# Fitting a nanobody to the charged and oily surface of SPSB3

How can one binder satisfy a surface where acidic and basic side chains lie among aromatic and aliphatic ones? Burying a charge costs favorable contact with water, while nonpolar groups need a close fit. This site on SPRY domain-containing SOCS box protein 3 (SPSB3) poses both problems across its strands and loops.

Target sequence: MHGHVGEHWEWDMDAKSPAARLSPCRRAVYFHTDPVLESEGTAGVRGTKGFSHGEHYWEIEFLEPPCGSSVMVGLGTKKALLHTGNYQFIDLLGMDCESWGLSYKGSVWHGGESRTYTQPFYDKSTVIGVLLNLHTGTLVFYRNGSSLGLAFSGLDQVGAPLYPLVSSTAPETELFLGLRTCQFTSLQERCLQAIAQTLGQRAAADSLPLPAALQEQLGVRWGHPSRTLLGVRT

Starting nanobody: QVQLVESGGGLVQAGGSLRLSCAASRSDLSNMIIGWYRQAPGKQRELVADIDHRGYTDYADSVKGRFTIARDNAKNTAYLQMNSLKPEDTAVYYCNADRIRSLENDLWGQGTQVTVSS

Predicted complex (target, then binder):
Amino acid sequence: MHGHVGEHWEWDMDAKSPAARLSPCRRAVYFHTDPVLESEGTAGVRGTKGFSHGEHYWEIEFLEPPCGSSVMVGLGTKKALLHTGNYQFIDLLGMDCESWGLSYKGSVWHGGESRTYTQPFYDKSTVIGVLLNLHTGTLVFYRNGSSLGLAFSGLDQVGAPLYPLVSSTAPETELFLGLRTCQFTSLQERCLQAIAQTLGQRAAADSLPLPAALQEQLGVRWGHPSRTLLGVRT
Amino acid sequence: QVQLVESGGGLVQAGGSLRLSCAASRSDLSNMIIGWYRQAPGKQRELVADIDHRGYTDYADSVKGRFTIARDNAKNTAYLQMNSLKPEDTAVYYCNADRIRSLENDLWGQGTQVTVSS
Repeated sequence: MHGHVGEHWEWDMDAKSPAARLSPCRRAVYFHTDPVLESEGTAGVRGTKGFSHGEHYWEIEFLEPPCGSSVMVGLGTKKALLHTGNYQFIDLLGMDCESWGLSYKGSVWHGGESRTYTQPFYDKSTVIGVLLNLHTGTLVFYRNGSSLGLAFSGLDQVGAPLYPLVSSTAPETELFLGLRTCQFTSLQERCLQAIAQTLGQRAAADSLPLPAALQEQLGVRWGHPSRTLLGVRT
Repeated sequence: QVQLVESGGGLVQAGGSLRLSCAASRSDLSNMIIGWYRQAPGKQRELVADIDHRGYTDYADSVKGRFTIARDNAKNTAYLQMNSLKPEDTAVYYCNADRIRSLENDLWGQGTQVTVSS
């Protein structure tokens, strides 16, 4: 991800379904691995790091082909449910307003509602990227390095840290947490972005009571092909 | 038995360089996460750098820009290039290999001492 730097986090041993097991590195997760019991519902796992600011990108690799009722990649608040029992095989991420998810069947979910977003993916070694931009409030998924487009907006309005999540209803689901990167906007850049959002047009930059260098920075940002805070990349 | 063997440690003056190597004789490292950890006396073991099976790297903030991890799957070996060494880098350095596709325990070497004199 351009302009990003690495950030360290892993799956949280203390924030997971009992039906999920983590590898020693805490990056690989196995679902429904009890040798005696079949899957009784939906299992989820949360990352250790909650995001409140900045732009964050992480990748989930499907080490085995996804199968069953639901396998999802997404994010949510600490209130997001991480487990169901009683044979409730559901699209757990996005079942309510506490989480957002992409199913391997190609639908995205939030608030108990879904829509078709992309083609289903069934191949092993599929990599799903998650791009969370908390300055613009946007969520975009990637498939094997290619953007799938805007999935959701309004994530900057949640008011709570957002954590990476994965879920599965199926035995033999193996997911690997790969690349993890972030980018933070400087205080000056955050102020310029707030000004730009208020004005809505770069043509007004010359009228601001700002030093000429900052007026020029506003003009460049509105004309620059990669103006992330103004939604140019959506 | 499967063993990771570290080499390349030693005594070096501040500002100097060392290259650590980690090799396995009885396991294929190519599908594993290879990591370097270090432990100074009286401190907890900490991650220094790792490299996953896709070649993505992760570094501790204290070593970013000075240390470089690399892997050579043909030689079944991983390397840690340590430049601009500081006295606070003094520690025992351990190689670790995590079997991504297994719930079995990861592999550890016995460690190699790095001492940086001022």

No affinity measurements support these comparisons; structures and outcomes alike are predictions. Numbering runs sequentially along each chain, without an antibody numbering scheme. Every mutation is in the binder, and each variant is compared with the reference, the best design so far.

## Variant 1

Q: Binder Asp52, in the CDR2 loop, rests against target Phe176. What does p.Asp52Tyr do?

A: The variant is far less likely to bind, by the model, and is dropped. No reliable bound arrangement emerges. The added bulk, the lost charge or both may be responsible.

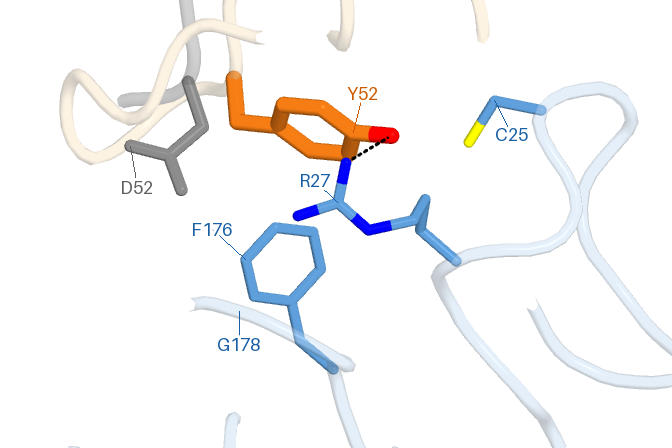
The p.Asp52Tyr site with target Cys25, Arg27, Phe176 and Gly178, showing the old side chain in gray, the new in orange and target residues in blue. In every panel, a dashed line is a polar contact in that particular model; only those that persist from model to model count as bonds in the text.

## Variant 2

Q: In CDR3, binder Glu104 only grazes target Pro24. How does p.Glu104Gly fare?

A: The score is essentially unchanged, so the reference stays. Glycine makes no lasting contact, while binder Asp106 now meets target Pro24. The glutamate apparently contributes little here.

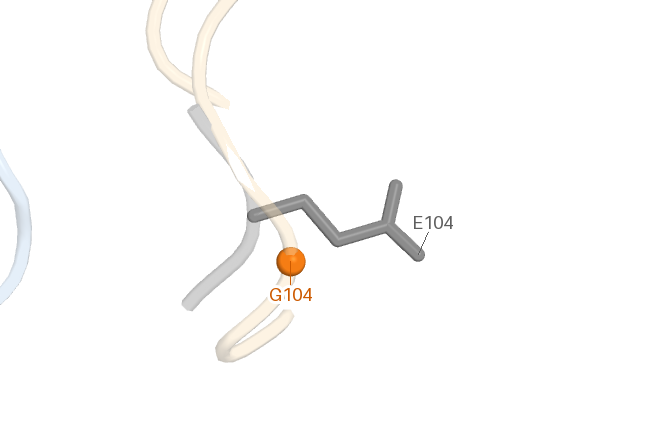
The p.Glu104Gly site, with no target residue near enough to draw.

## Variant 3

Q: The backbone of binder Ser102, in CDR3, hydrogen-bonds to target Tyr30. What follows from p.Ser102Leu?

A: The model rates the two about equally, and serine stays. Leucine keeps the backbone bond and lies against target Arg21, Tyr30 and Thr33. There seems to be room here, but extra contact does not guarantee a gain.

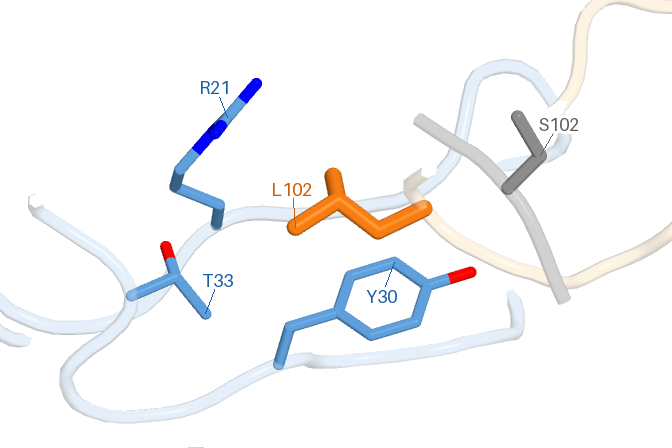
The p.Ser102Leu site with target Arg21, Tyr30 and Thr33.

## Variant 4

Q: Binder Asn105, in CDR3, has no stable target contact. What comes of p.Asn105Tyr?

A: By the score it is a tie, and the mutation is set aside. Tyrosine finds no steady partner either, which may explain the indifference, although binder Ile100 gains contact with target Leu63.

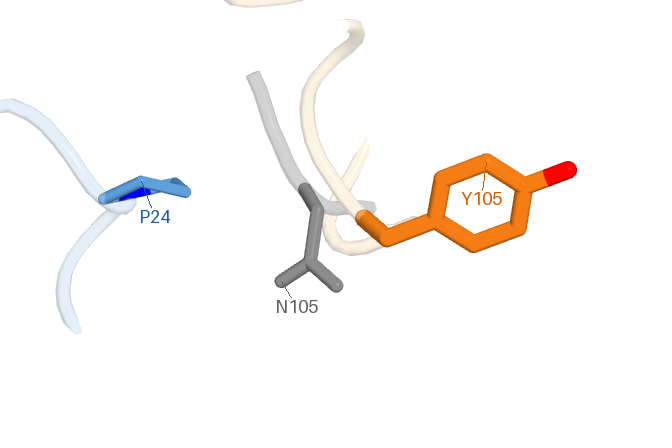
The p.Asn105Tyr site with target Pro24.

## Variant 5

Q: Binder Asp58, in CDR2, hydrogen-bonds to target His8 and forms a salt bridge with target Arg180. What is the effect of p.Asp58Gly?

A: This variant is inferior by the score and is discarded. The model cannot place it with confidence. Glycine has no side chain to serve either partner, and may also loosen the backbone.

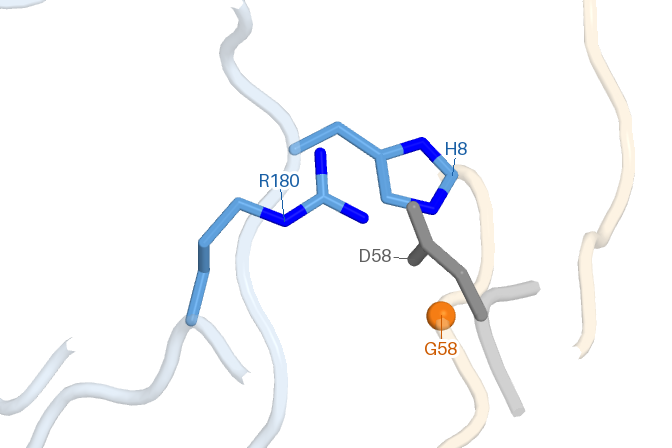
The p.Asp58Gly site with target His8 and Arg180.

## Variant 6

Q: Binder Asp50, in CDR2, forms a salt bridge with target Arg27. How does p.Asp50Glu compare?

A: Binding is far less likely, by the model, so aspartate remains. No dependable complex is predicted. Because the charge is preserved, the extra methylene probably misplaces the carboxylate or crowds its neighbors.

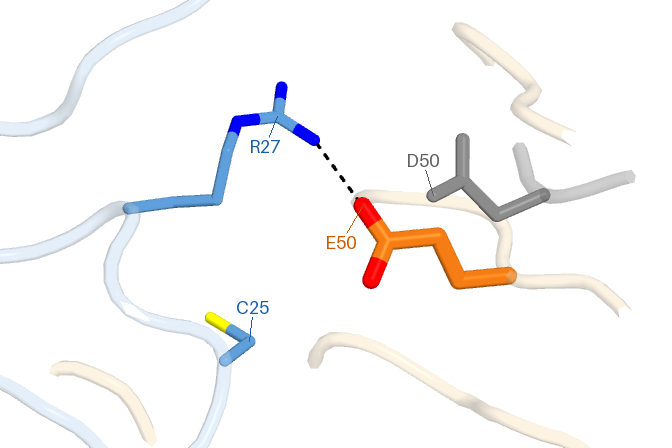
The p.Asp50Glu site with target Cys25 and Arg27.

## Variant 7

Q: In CDR1, binder Ile33 nestles against target Cys25, Arg27 and Phe176. What happens with p.Ile33Leu?

A: The variant is far superior by the score and becomes the reference. Leucine retains only the Cys25 contact. Elsewhere, binder Arg101 gains a hydrogen bond to the backbone of target Leu63, and binder Asp106 reaches target Pro24. Moving the side chain's branch point outward may let the loops settle better, though the contacts do not explain so large a gain.

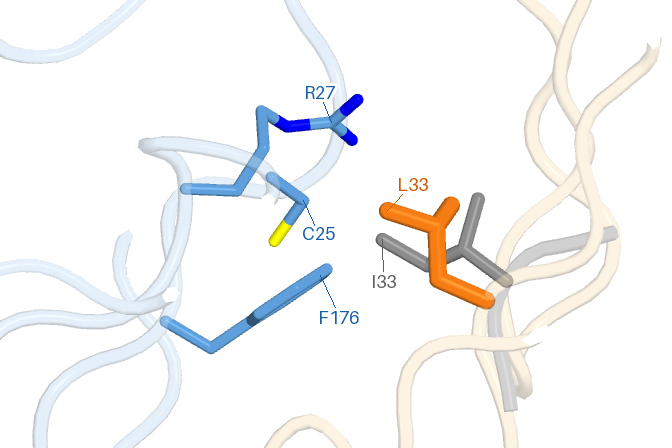
The p.Ile33Leu site with target Cys25, Arg27 and Phe176.

## Variant 8

Q: In this reference, binder Asp52 forms a salt bridge with target Arg27 besides touching target Phe176. Where does p.Asp52Ala lead?

A: The model finds it much less likely to bind, and it is rejected. Alanine still touches Phe176, but the salt bridge is gone. Since a small replacement also fares poorly, bulk alone seems not to be the issue.

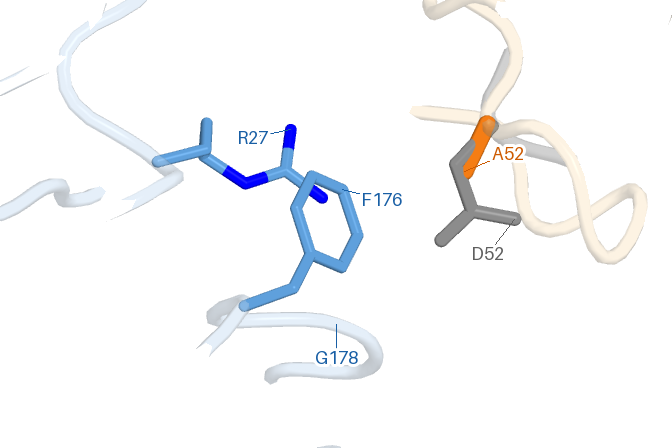
The p.Asp52Ala site with target Arg27, Phe176 and Gly178.

## Variant 9

Q: At the same CDR2 position, beside target Arg27 and Phe176, what does p.Asp52Thr do?

A: It is far inferior by the score, and aspartate stays. Threonine keeps the Phe176 contact without the salt bridge. A neutral hydroxyl is apparently no substitute for a carboxylate next to arginine.

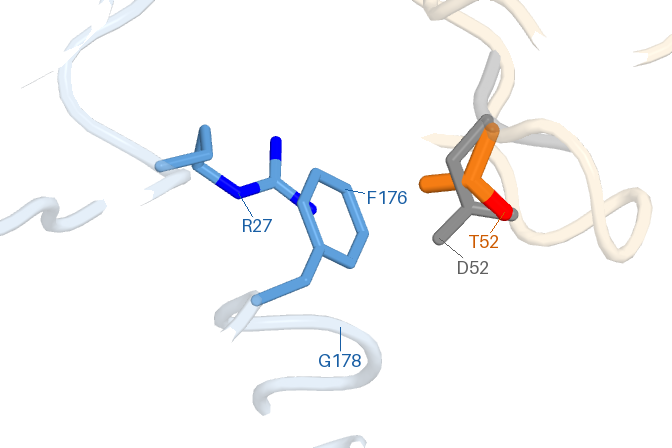
The p.Asp52Thr site with target Arg27, Phe176 and Gly178.

## Variant 10

Q: Binder Arg54, in CDR2, bridges to target Glu61 in the starting design but now only brushes that residue and target Val127. What does p.Arg54Glu change?

A: By the model, the variant is far less likely to bind, so it is not kept. The new carboxylate sits near Glu61, and repulsion is the probable cause. Even a marginal position can be sensitive to charge.

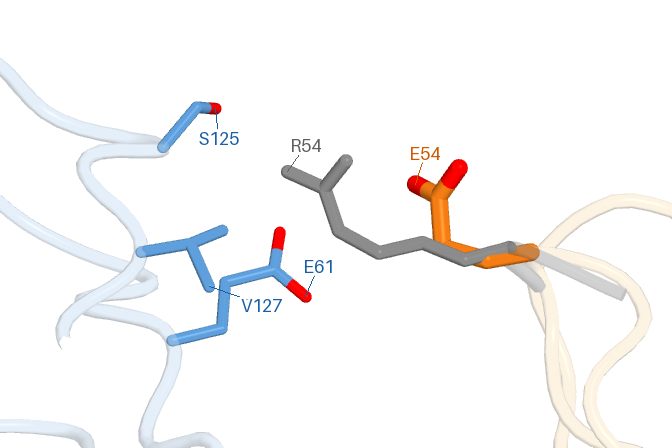
The p.Arg54Glu site with target Glu61, Ser125 and Val127.

## Variant 11

Q: Binder Ser102 still offers a backbone hydrogen bond to target Tyr30. How does p.Ser102Phe fare?

A: It is superior by the score and is carried forward. Phenylalanine lies against target Tyr30 and Thr33, and its backbone now bonds to target Glu174. Binder Ile100 gains target Leu63 but loses a backbone bond to Tyr30, while binder Asp98 lets go of target Cys25. A flat ring may suit this patch better than the leucine tried on an earlier reference, although the loop's shifted contacts could also matter.

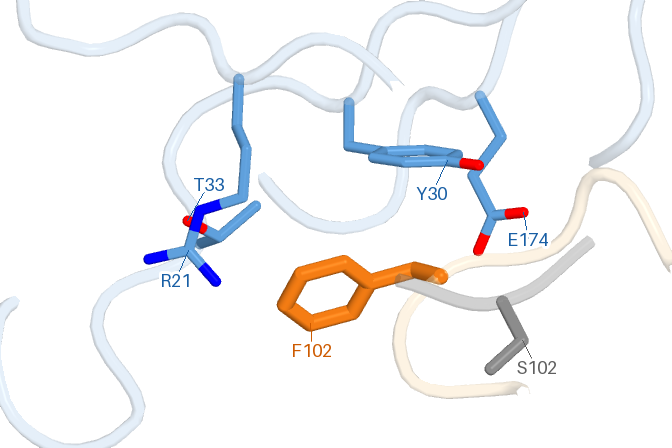
The p.Ser102Phe site with target Arg21, Tyr30, Thr33 and Glu174.

## Variant 12

Q: Binder His53, in CDR2, hydrogen-bonds to target Glu61 and leans on target Phe176. What results from p.His53Val?

A: Binding is about as likely as before, by the model, and histidine is retained. Valine holds neither contact, while binder Ile100 recovers its backbone bond to target Tyr30. Either the histidine's contacts are worth little or that bond offsets their loss.

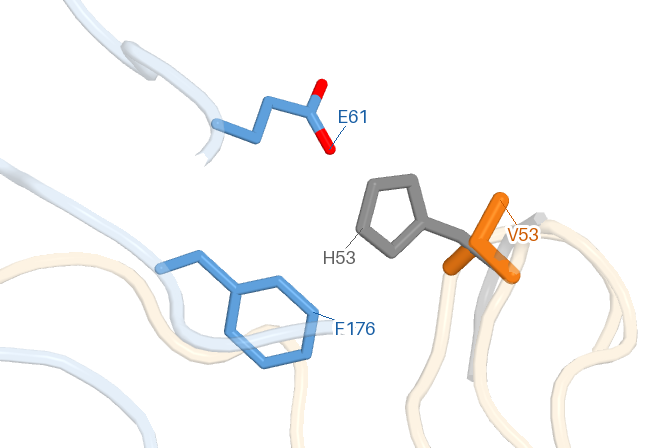
The p.His53Val site with target Glu61 and Phe176.

## Variant 13

Q: In CDR2, binder Tyr56 sits against target Leu179. What about p.Tyr56His?

A: The score scarcely moves, leaving the reference in place. Histidine also touches Leu179, so a smaller, more polar ring seems sufficient.

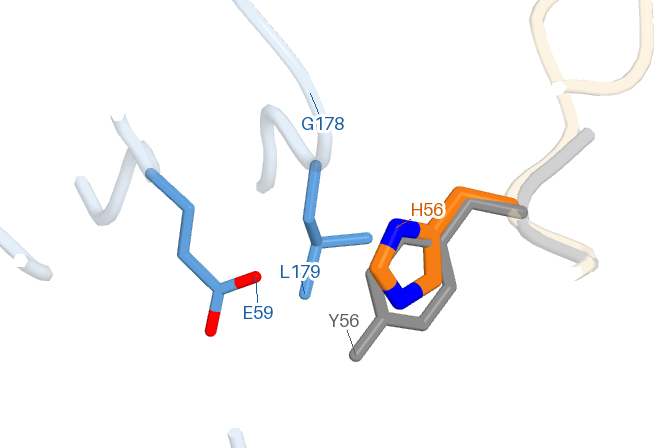
The p.Tyr56His site with target Glu59, Gly178 and Leu179.

## Variant 14

Q: Binder Leu103, in CDR3, initially touches target Arg21 and Tyr30 but has no steady partner in this reference. What does p.Leu103Pro do?

A: The model judges it more likely to bind, and it becomes the reference. Proline has no steady partner either. However, binder Leu33 picks up target Arg27 and Phe176, and binder Asp98 regains its bond to the backbone of target Cys25, while binder Ile100 leaves target Leu63. Proline restricts backbone rotation, so it may hold CDR3 in a useful shape.

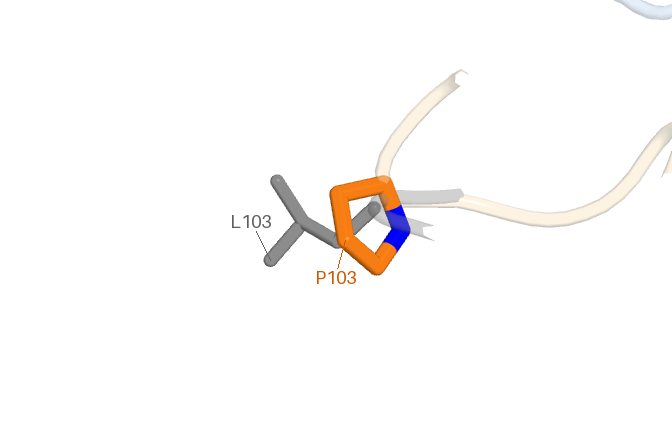
The p.Leu103Pro site, with no target residue near enough to draw.

## Variant 15

Q: Binder Asp52 still pairs with target Arg27 and touches target Phe176. How does p.Asp52Tyr fare in this background?

A: The variant is far inferior by the score and is dropped, with no trustworthy placement on the target. Tyrosine, alanine and threonine all lack the negative charge, which is the simplest explanation for their shared result.

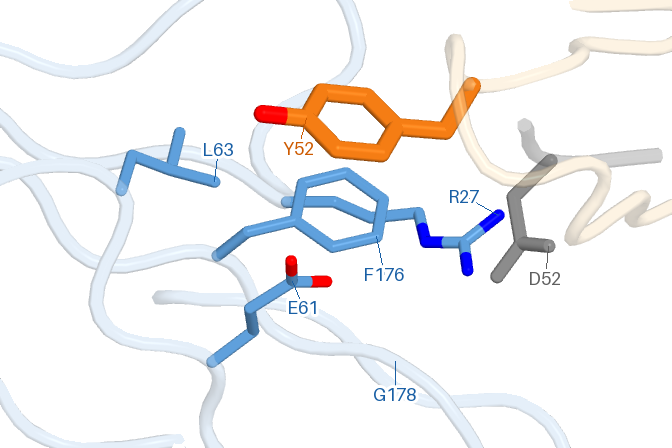
The p.Asp52Tyr site with target Arg27, Glu61, Leu63, Phe176 and Gly178.

## Variant 16

Q: Binder Tyr56 remains against target Leu179. What follows from p.Tyr56Ile?

A: The two are about level by the score, so tyrosine stays. Isoleucine preserves the contact, suggesting that touching Leu179 does not require a ring.

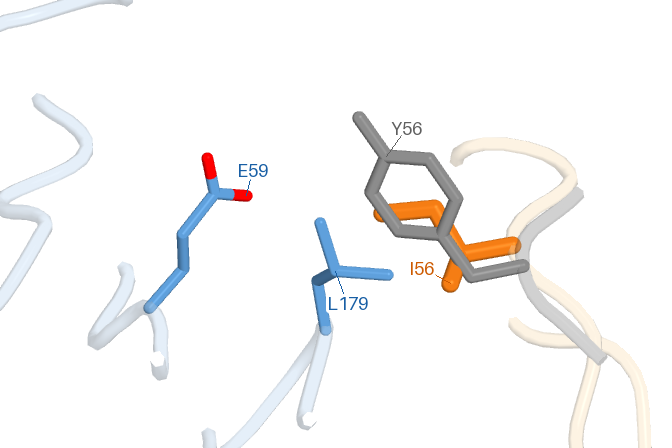
The p.Tyr56Ile site with target Glu59 and Leu179.

## Variant 17

Q: Binder Glu104 now forms a salt bridge with target Arg21 and rests on target Pro24. What does p.Glu104Gly do here?

A: The model sees little difference, and the reference is kept. Glycine only skims target Pro24 and Tyr30. The lost salt bridge apparently adds little, perhaps because water competes for both charges.

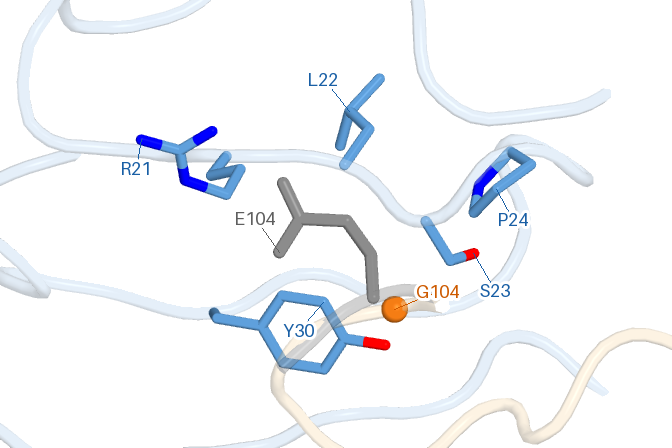
The p.Glu104Gly site with target Arg21, Leu22, Ser23, Pro24 and Tyr30.

## What the target asks of a binder

The best design is variant 14, which combines p.Ile33Leu, p.Ser102Phe and p.Leu103Pro. It is far superior to the start by the score, and its interface is predicted with confidence.

Final nanobody: QVQLVESGGGLVQAGGSLRLSCAASRSDLSNMLIGWYRQAPGKQRELVADIDHRGYTDYADSVKGRFTIARDNAKNTAYLQMNSLKPEDTAVYYCNADRIRFPENDLWGQGTQVTVSS

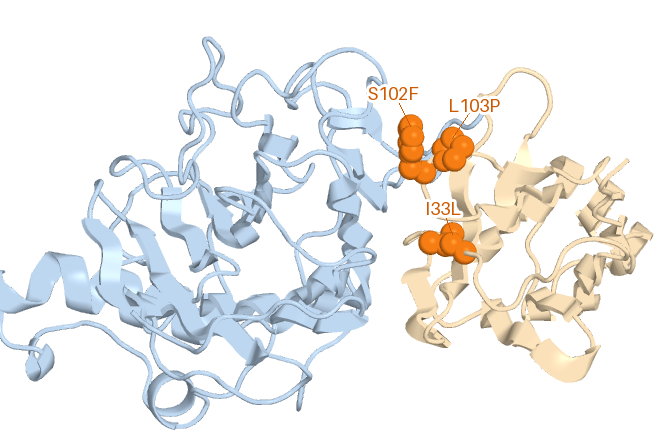
The final complex, with the target in pale blue, the binder in pale orange and side chains that differ from the start as orange spheres.

The predictions favor acidic CDR2 side chains facing the target's arginines: binder Asp50 and Asp52 at target Arg27, and binder Asp58 at target Arg180 and His8. They also favor binder Leu33 against target Cys25, Arg27 and Phe176, binder Phe102 against target Tyr30 and Thr33, and binder Pro103, probably for loop shape.

Binder Asp98, Ile100 and Arg101 contribute further modelled contacts, including salt bridges from Arg101 to target Glu64 and Glu174, but their importance is untested. Binder positions 53, 56, 104 and 105 tolerate the replacements tried.

The changes to avoid, by the model, are lengthening binder Asp50, removing the charge of binder Asp52, stripping binder Asp58 of its side chain, and placing an acid at binder position 54, beside target Glu61.